Biochemist: What is the target?

Structural biologist: A PLAT domain-containing protein from Brevibacillus laterosporus. The site spans strands and loops, faced by two helices of a 70-residue minibinder. Every structure and binding outcome here is computed, not measured.

Biochemist: The target sequence is MVTAYIYALTITTADVEDAGTNSNIYAQLIGTGGSSPQVLLDRPGYNDFERGATDTYYISADQNLGTITSIKMYTDGTGYKPGWFPTFFKVEHNASTWNFLNGQWVGVNGSQTFYPYPIP

The starting binder is NYSGLSEAERRLRIARLRIFMAALRNIIDMHQEQIERSSDPEEVRRYREPKRLFERMLEKVEREEREALQ

Predicted complex (target, then binder):
């Protein structure tokens, strides 16, 4: 039997003009114990990553990832509004939480890696 | 509220607040530099709005640090 390890990824998009995106956003969690698959962050029937929104997604891994060391995000540049300003990411698994701060516009059609930050 | 925290927990929280404030100040400074270098009003607006957001964040964290030092 394969045990599924479920990670919650919560993303906050800045409440500033043009911060949201309608591009496809993929995420991969990277930990000391391995990496999750790269998965599309999509909630059916919902406009993901709207300006000012906080959205939560669940990522399944087939192994315990241990301590999360980074998130790799990939945007494919699809849609009419490809620029994006996420300010915070939070990863949760059981009693563990990893927080990430971003202070930059995320570009189109490429990948970017985010690293945990000690948020109080 | 810091009631219920041990002295060690309180010191750790203050240290984390200070690291977070330093990160916010760096983000704010980077946005200000872009504003000062730009002659394009649209580019200026795109940096000014996030700068204001992070400034509000910084003010809140500075207040939390002052309370923790009590």
């Amino acid at each position: 039997m394969v045990t599924a390890y479920i990670y919650a990824l919560t993303i906050t998009t800045a409440d500033v003009e043009d911060a949201g995106t309608n591009s496809n956003i993929y995420a991969q969690l990277i930990g000391t114990g391995g990496s999750s698959p790269q998965v599309l962050l999509d909630r059916p029937g919902y406009n993901d990553f709207e300006r000012g929104a906080t959205d939560t997604y669940y990522i399944s891994a087939d192994q315990n990832l241990g301590t999360i060391t980074s998130i790799k995000m990939y945007t494919d540049g699809t849609g009419y509004k490809p620029g994006w300003f996420p300010t915070f990411f939070k990863v949760e698994h059981n009693a563990s939480t990893w927080n990430f701060l971003n202070g930059q516009w995320v570009g189109v059609n490429g990948s970017q890696t985010f690293y945990p930050y000690p948020i109080p | 509220n810091y009631s219920g925290l041990s002295e060690a927990e309180r010191r750790l929280r203050i240290a984390r607040l200070r690291i977070f404030m330093a990160a916010l100040r760096n983000i704010i400074d980077m946005h200000q530099e872009q504003i000062e270098r730009s002659s394009d009003p649209e580019e200026v607006r795109r940096y000014r709005e996030p700068k204001r957001l992070f400034e509000r964040m910084l003010e809140k964290v500075e207040r939390e640090e002052r309370e923790a030092l009590q």

Is the R16->A/A23->S variant worse at binding than this parent sequence?

Structural biologist: Yes, it is predicted to be far worse. In the binder's first helix, position 16 loosens against target P120, and position 23 leaves target Y117. Polar serine may suit that aromatic ring poorly, but neither substitution is isolated.

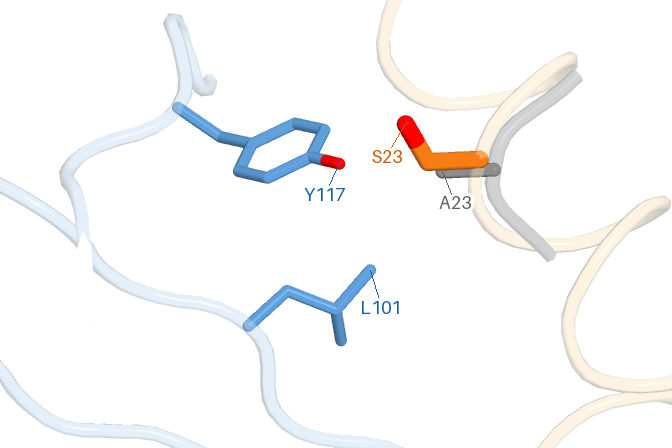
A23->S near target L101 and Y117, with old side chains gray, new ones orange and target residues blue. In every panel, a dashed line is a polar contact in that particular model; the discussion ignores those that don't recur across predictions.

Biochemist: Is R37->K/E49->G a tighter or looser binder?

Structural biologist: Tighter, by prediction, and it becomes the parent sequence. Position 37 stays clear of the target. E49, in the second helix, hydrogen-bonds to target E17's backbone but puts like charges together. Glycine loses the bond and the repulsion, plausibly a net benefit, and binder P50 now meets target V16.

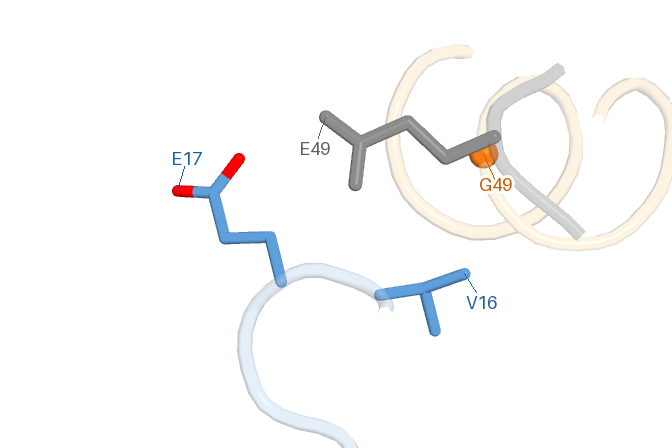
E49->G beside target V16 and E17.

Biochemist: Is R16->E/V44->I a weaker or stronger partner?

Structural biologist: Apparently neither, in the models, so the parent stays. Position 16 only grazes target P120 with either charge, and 44 makes no lasting contact.

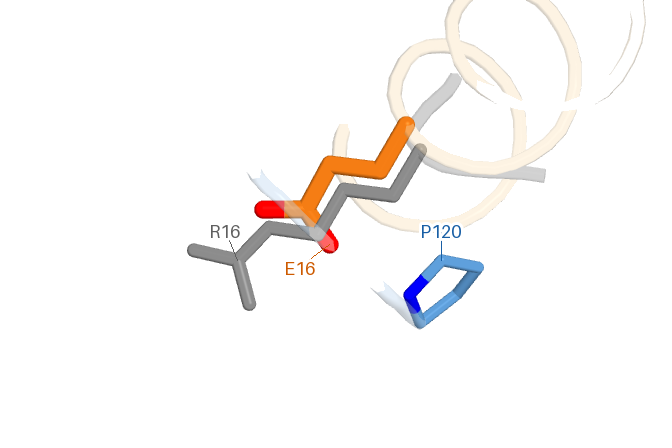
R16->E near target P120.

Biochemist: After R13->K/I19->H/E55->Q/E65->D, how well does it bind?

Structural biologist: About as well as before, by prediction. H19 keeps the backbone hydrogen bond to target Y117 but loses isoleucine's packing. Position 13 gives up a faint touch on target P120, while 55 and 65 remain uninvolved.

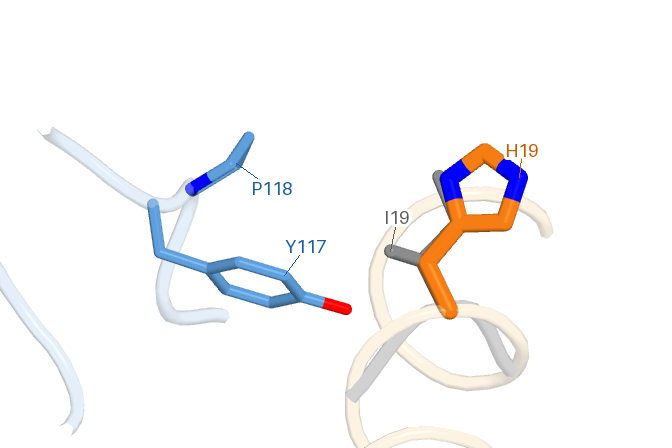
I19->H beside target Y117 and P118.

Biochemist: Characterise the outcome of L17->F/H31->F/R46->Y/Y47->E.

Structural biologist: Unchanged predicted binding. F17 still meets target P120, F31 settles against target F85 and G103, and E47 stays clear. Y46 retains target W105, reaches P82 and hydrogen-bonds to D18. These extra contacts bring no evident gain.

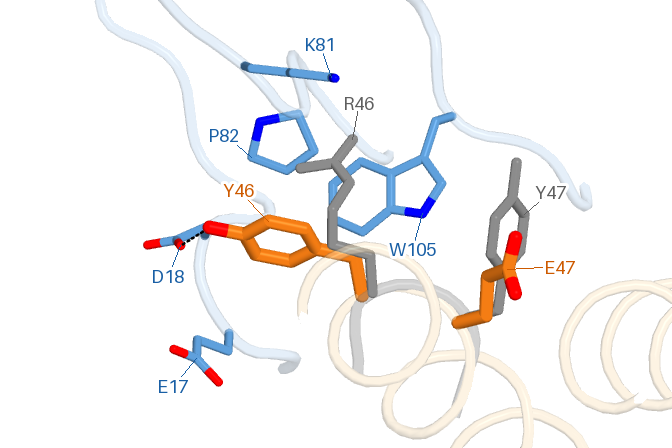
R46->Y/Y47->E near target E17, D18, K81, P82 and W105.

Biochemist: Suppose N1->S/R16->E/I19->H/Q34->E were introduced. What would happen?

Structural biologist: Binding is predicted to improve, making this the parent sequence. H19 now keeps the packing on target Y117 and adds a hydrogen bond. E16 still grazes target P120, and positions 1 and 34 make no lasting contact. The added bond may help, but E16 and H19 each appeared in neutral variants, so neither earns sole credit.

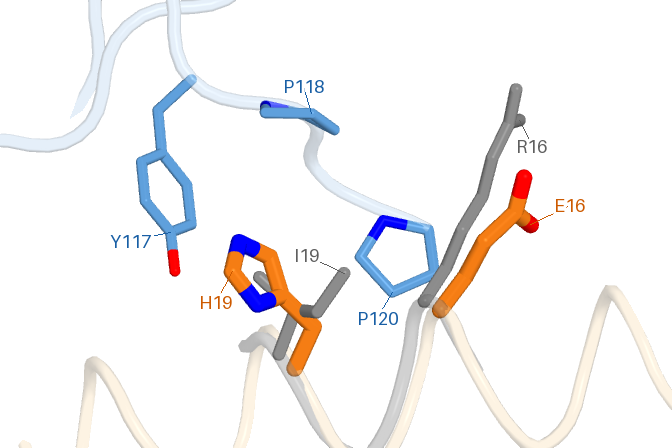
I19->H/R16->E near target Y117, P118 and P120.

Biochemist: Is L12->E/E33->R/E42->D worse than the parent?

Structural biologist: No, it is predicted to be equivalent. None of these positions engages the target before or after, which probably explains the tolerance of altered charge.

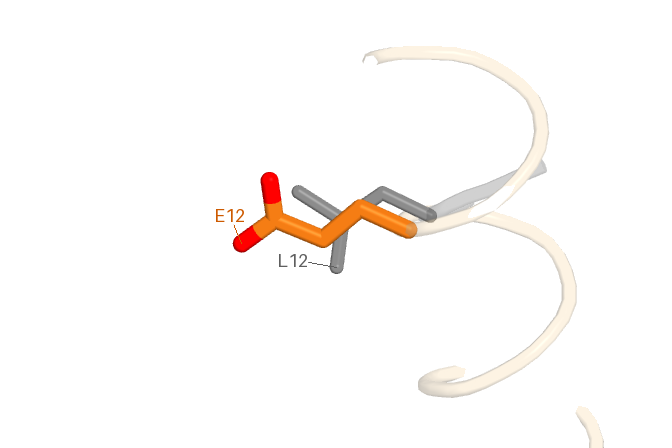
L12->E, with no target residue close enough to draw.

Biochemist: Is E16->V/F20->A/I27->V/P50->L tighter or looser?

Structural biologist: Far looser, by prediction, with no reliable docked arrangement. In the parent, F20 lies against target F88, L101, I119 and P120; I27 against L101 and G103; and P50 against V16, F85 and W105. E16 is marginal. Shrinking two hydrophobic side chains while reshaping another may undo the fit.

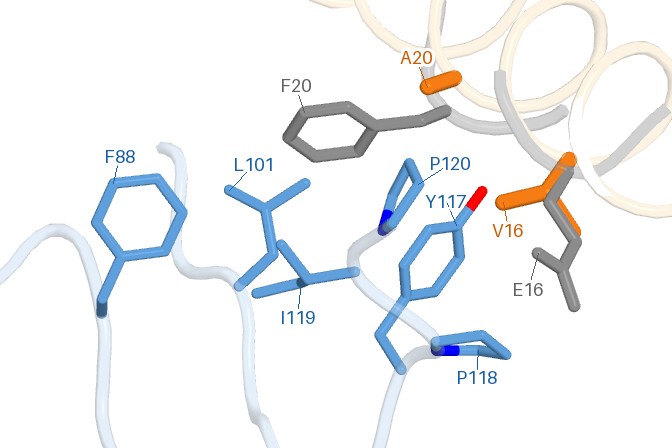
F20->A/E16->V laid onto the parent's pose, near target F88, L101 and Y117 through P120.

Biochemist: Is L5->M/L12->E/R13->K a weaker or stronger partner?

Structural biologist: Neither, the models suggest. Positions 5 and 12 stay away from the target. K13 loosens against target P120, and binder R45 loses a salt bridge to target E17, without apparent cost.

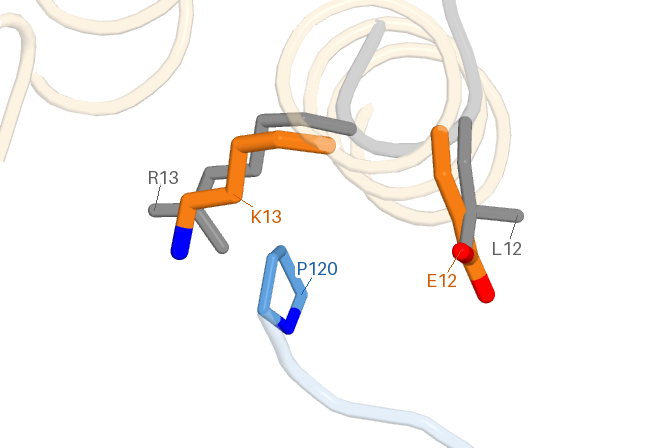
R13->K/L12->E near target P120.

Biochemist: How well does it bind after R13->Y/H19->F/R46->F/F54->Y?

Structural biologist: Far less well, by prediction, and its placement becomes uncertain. In the parent, R13 meets target P120, H19 bonds to Y117, R46 lies on W105, and F54 covers F85 and G103. Phenylalanine cannot make histidine's side-chain hydrogen bonds, and Y54 could push a hydroxyl into close packing, but the cause is unresolved.

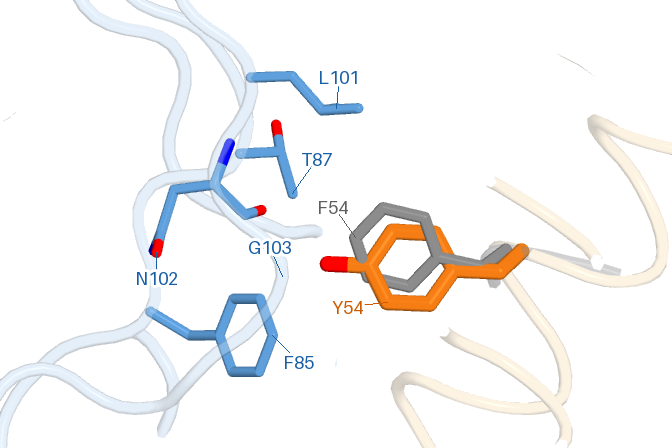
F54->Y laid onto the parent's pose, near target F85, T87 and L101 through G103.

Biochemist: How would you characterise R13->Y/E16->A/E33->R?

Structural biologist: Unchanged binding, as modelled. Y13 preserves the contact with target P120, A16 sits closer to it, and R33 stays clear. That tolerance casts suspicion on A23->S in the first variant, though the parent differs.

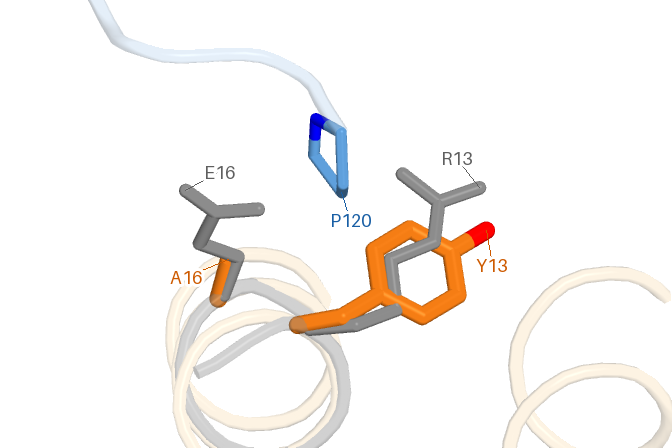
R13->Y/E16->A beside target P120.

Biochemist: Suppose we introduce H19->K/F20->V/R45->K?

Structural biologist: Predicted binding improves, and this becomes the parent sequence. K19 leaves target Y117 for P120, V20 keeps only I119 of phenylalanine's partners, and K45 preserves the salt bridge to E17. Binder R13 and L17 release target P120 as E16 settles there; L24 gains target L101, and M57 shifts from target F88 to T87. The smaller valine may let the helices reseat, though nothing isolates it.

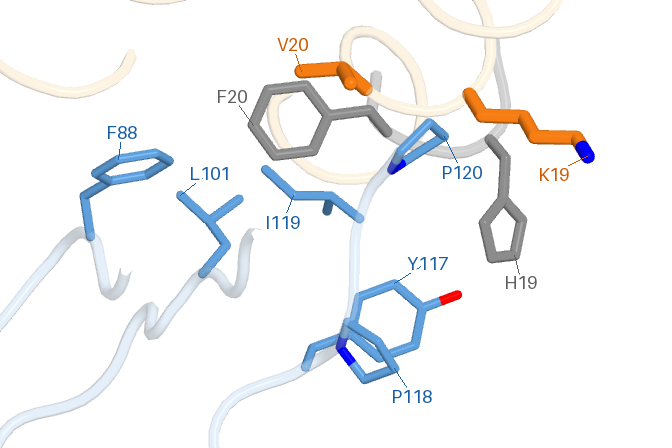
F20->V/H19->K near target F88, L101 and Y117 through P120.

Biochemist: Is E16->Y/H31->S/K45->R/R46->V worse?

Structural biologist: Yes, far worse by prediction, with no dependable pose. In the parent, these positions meet target P120, F85, E17 and W105, respectively. Arginine served at 45 earlier, so suspicion falls on the others: short S31 and V46 may not reach their aromatic partners, and Y16 adds bulk.

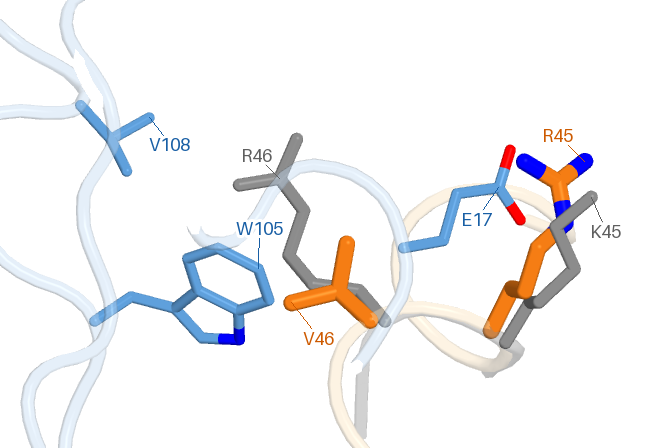
R46->V/K45->R laid onto the parent's pose, near target E17, W105 and V108.

Biochemist: Is E16->Q/V20->R/G49->E/L53->Y tighter or looser?

Structural biologist: Looser, the models say. Q16 keeps target P120, while R20 trades packing on I119 for a hydrogen bond to P120's backbone. Y53 spreads from target A14 to D15, V16 and T87, hydrogen-bonding to the last. E49 again bonds to target E17's backbone, with like charges close. Binder H31, R46 and P50 lose packing on target F85, W105 and V16, respectively. The new polar bonds apparently cannot offset repulsion and lost packing.

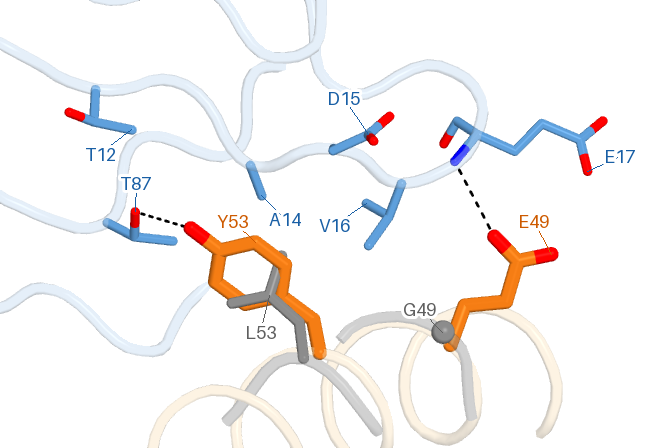
L53->Y/G49->E near target T12, A14 through E17, and T87.

Biochemist: Is A23->S/K45->E/P50->L a weaker or stronger partner?

Structural biologist: Much weaker, it appears from the prediction, which finds no trustworthy pose. E45 would replace the salt bridge to target E17 with repulsion. S23 alters the contact with target Y117, and L50 the fit against target V16, F85 and W105. Both appeared in earlier large losses, though never alone.

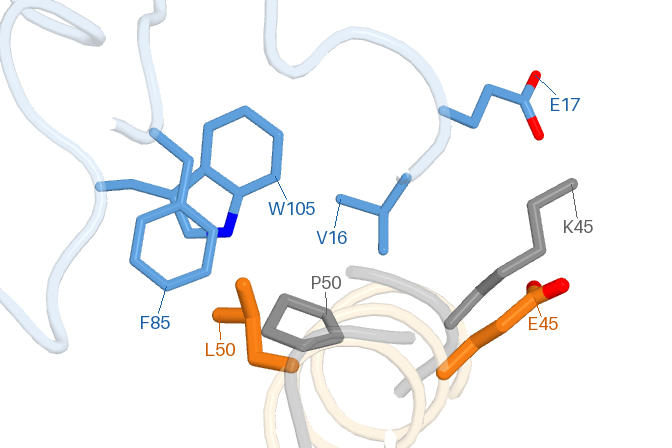
P50->L/K45->E laid onto the parent's pose, near target V16, E17, F85 and W105.

Biochemist: After L24->M/L53->A, how well does it bind?

Structural biologist: Far less well, by prediction. M24 still meets target L101, but A53 only brushes target A14 and V16. Binder E16 and H31 leave target P120 and F85, and new hydrogen bonds form to target N99 and D15. Losing leucine's bulk is the likelier cause, though methionine may contribute.

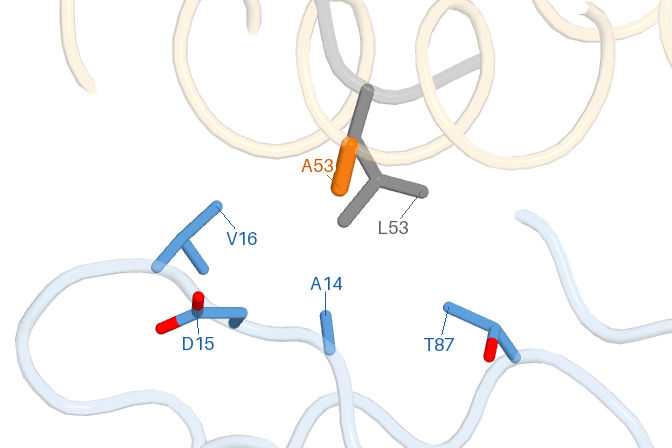
L53->A near target A14, D15, V16 and T87.

Biochemist: Which design is best overall?

Structural biologist: The one combining R37->K/E49->G, N1->S/R16->E/I19->H/Q34->E and then H19->K/F20->V/R45->K. It has a confidently modelled interface and is predicted to bind far better than the start.

Its sequence is SYSGLSEAERRLRIAELRKVMAALRNIIDMHQEEIEKSSDPEEVKRYRGPKRLFERMLEKVEREEREALQ

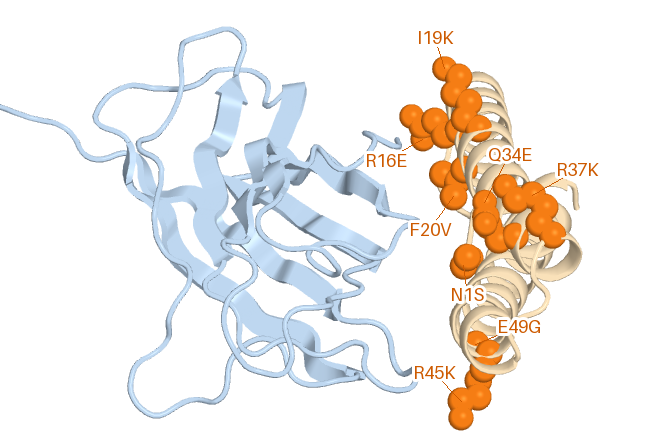
The final complex, target pale blue and binder pale orange, with side chains that differ from the start as orange spheres.

Biochemist: What does this target want from a binder?

Structural biologist: The predictions favor a largely hydrophobic face. On the first helix, valine at 20 meets target I119, small A23 meets Y117, L24 and I27 cover L101, and H31 rests on F85. On the second, R46's long side chain lies on target W105, compact P50 fits against V16, F85 and W105, L53 meets A14, and F54 and M57 cover the patch around T87. Near target E17, they favor a positive residue at 45 and glycine at 49. Positions 13 and 16 accept varied side chains.

They disfavor variants with acids at 45 or 49, serine at 23, arginine at 20, leucine at 50, or shortened side chains at 46 and 53. Each warning is an inference, since these substitutions always came with others.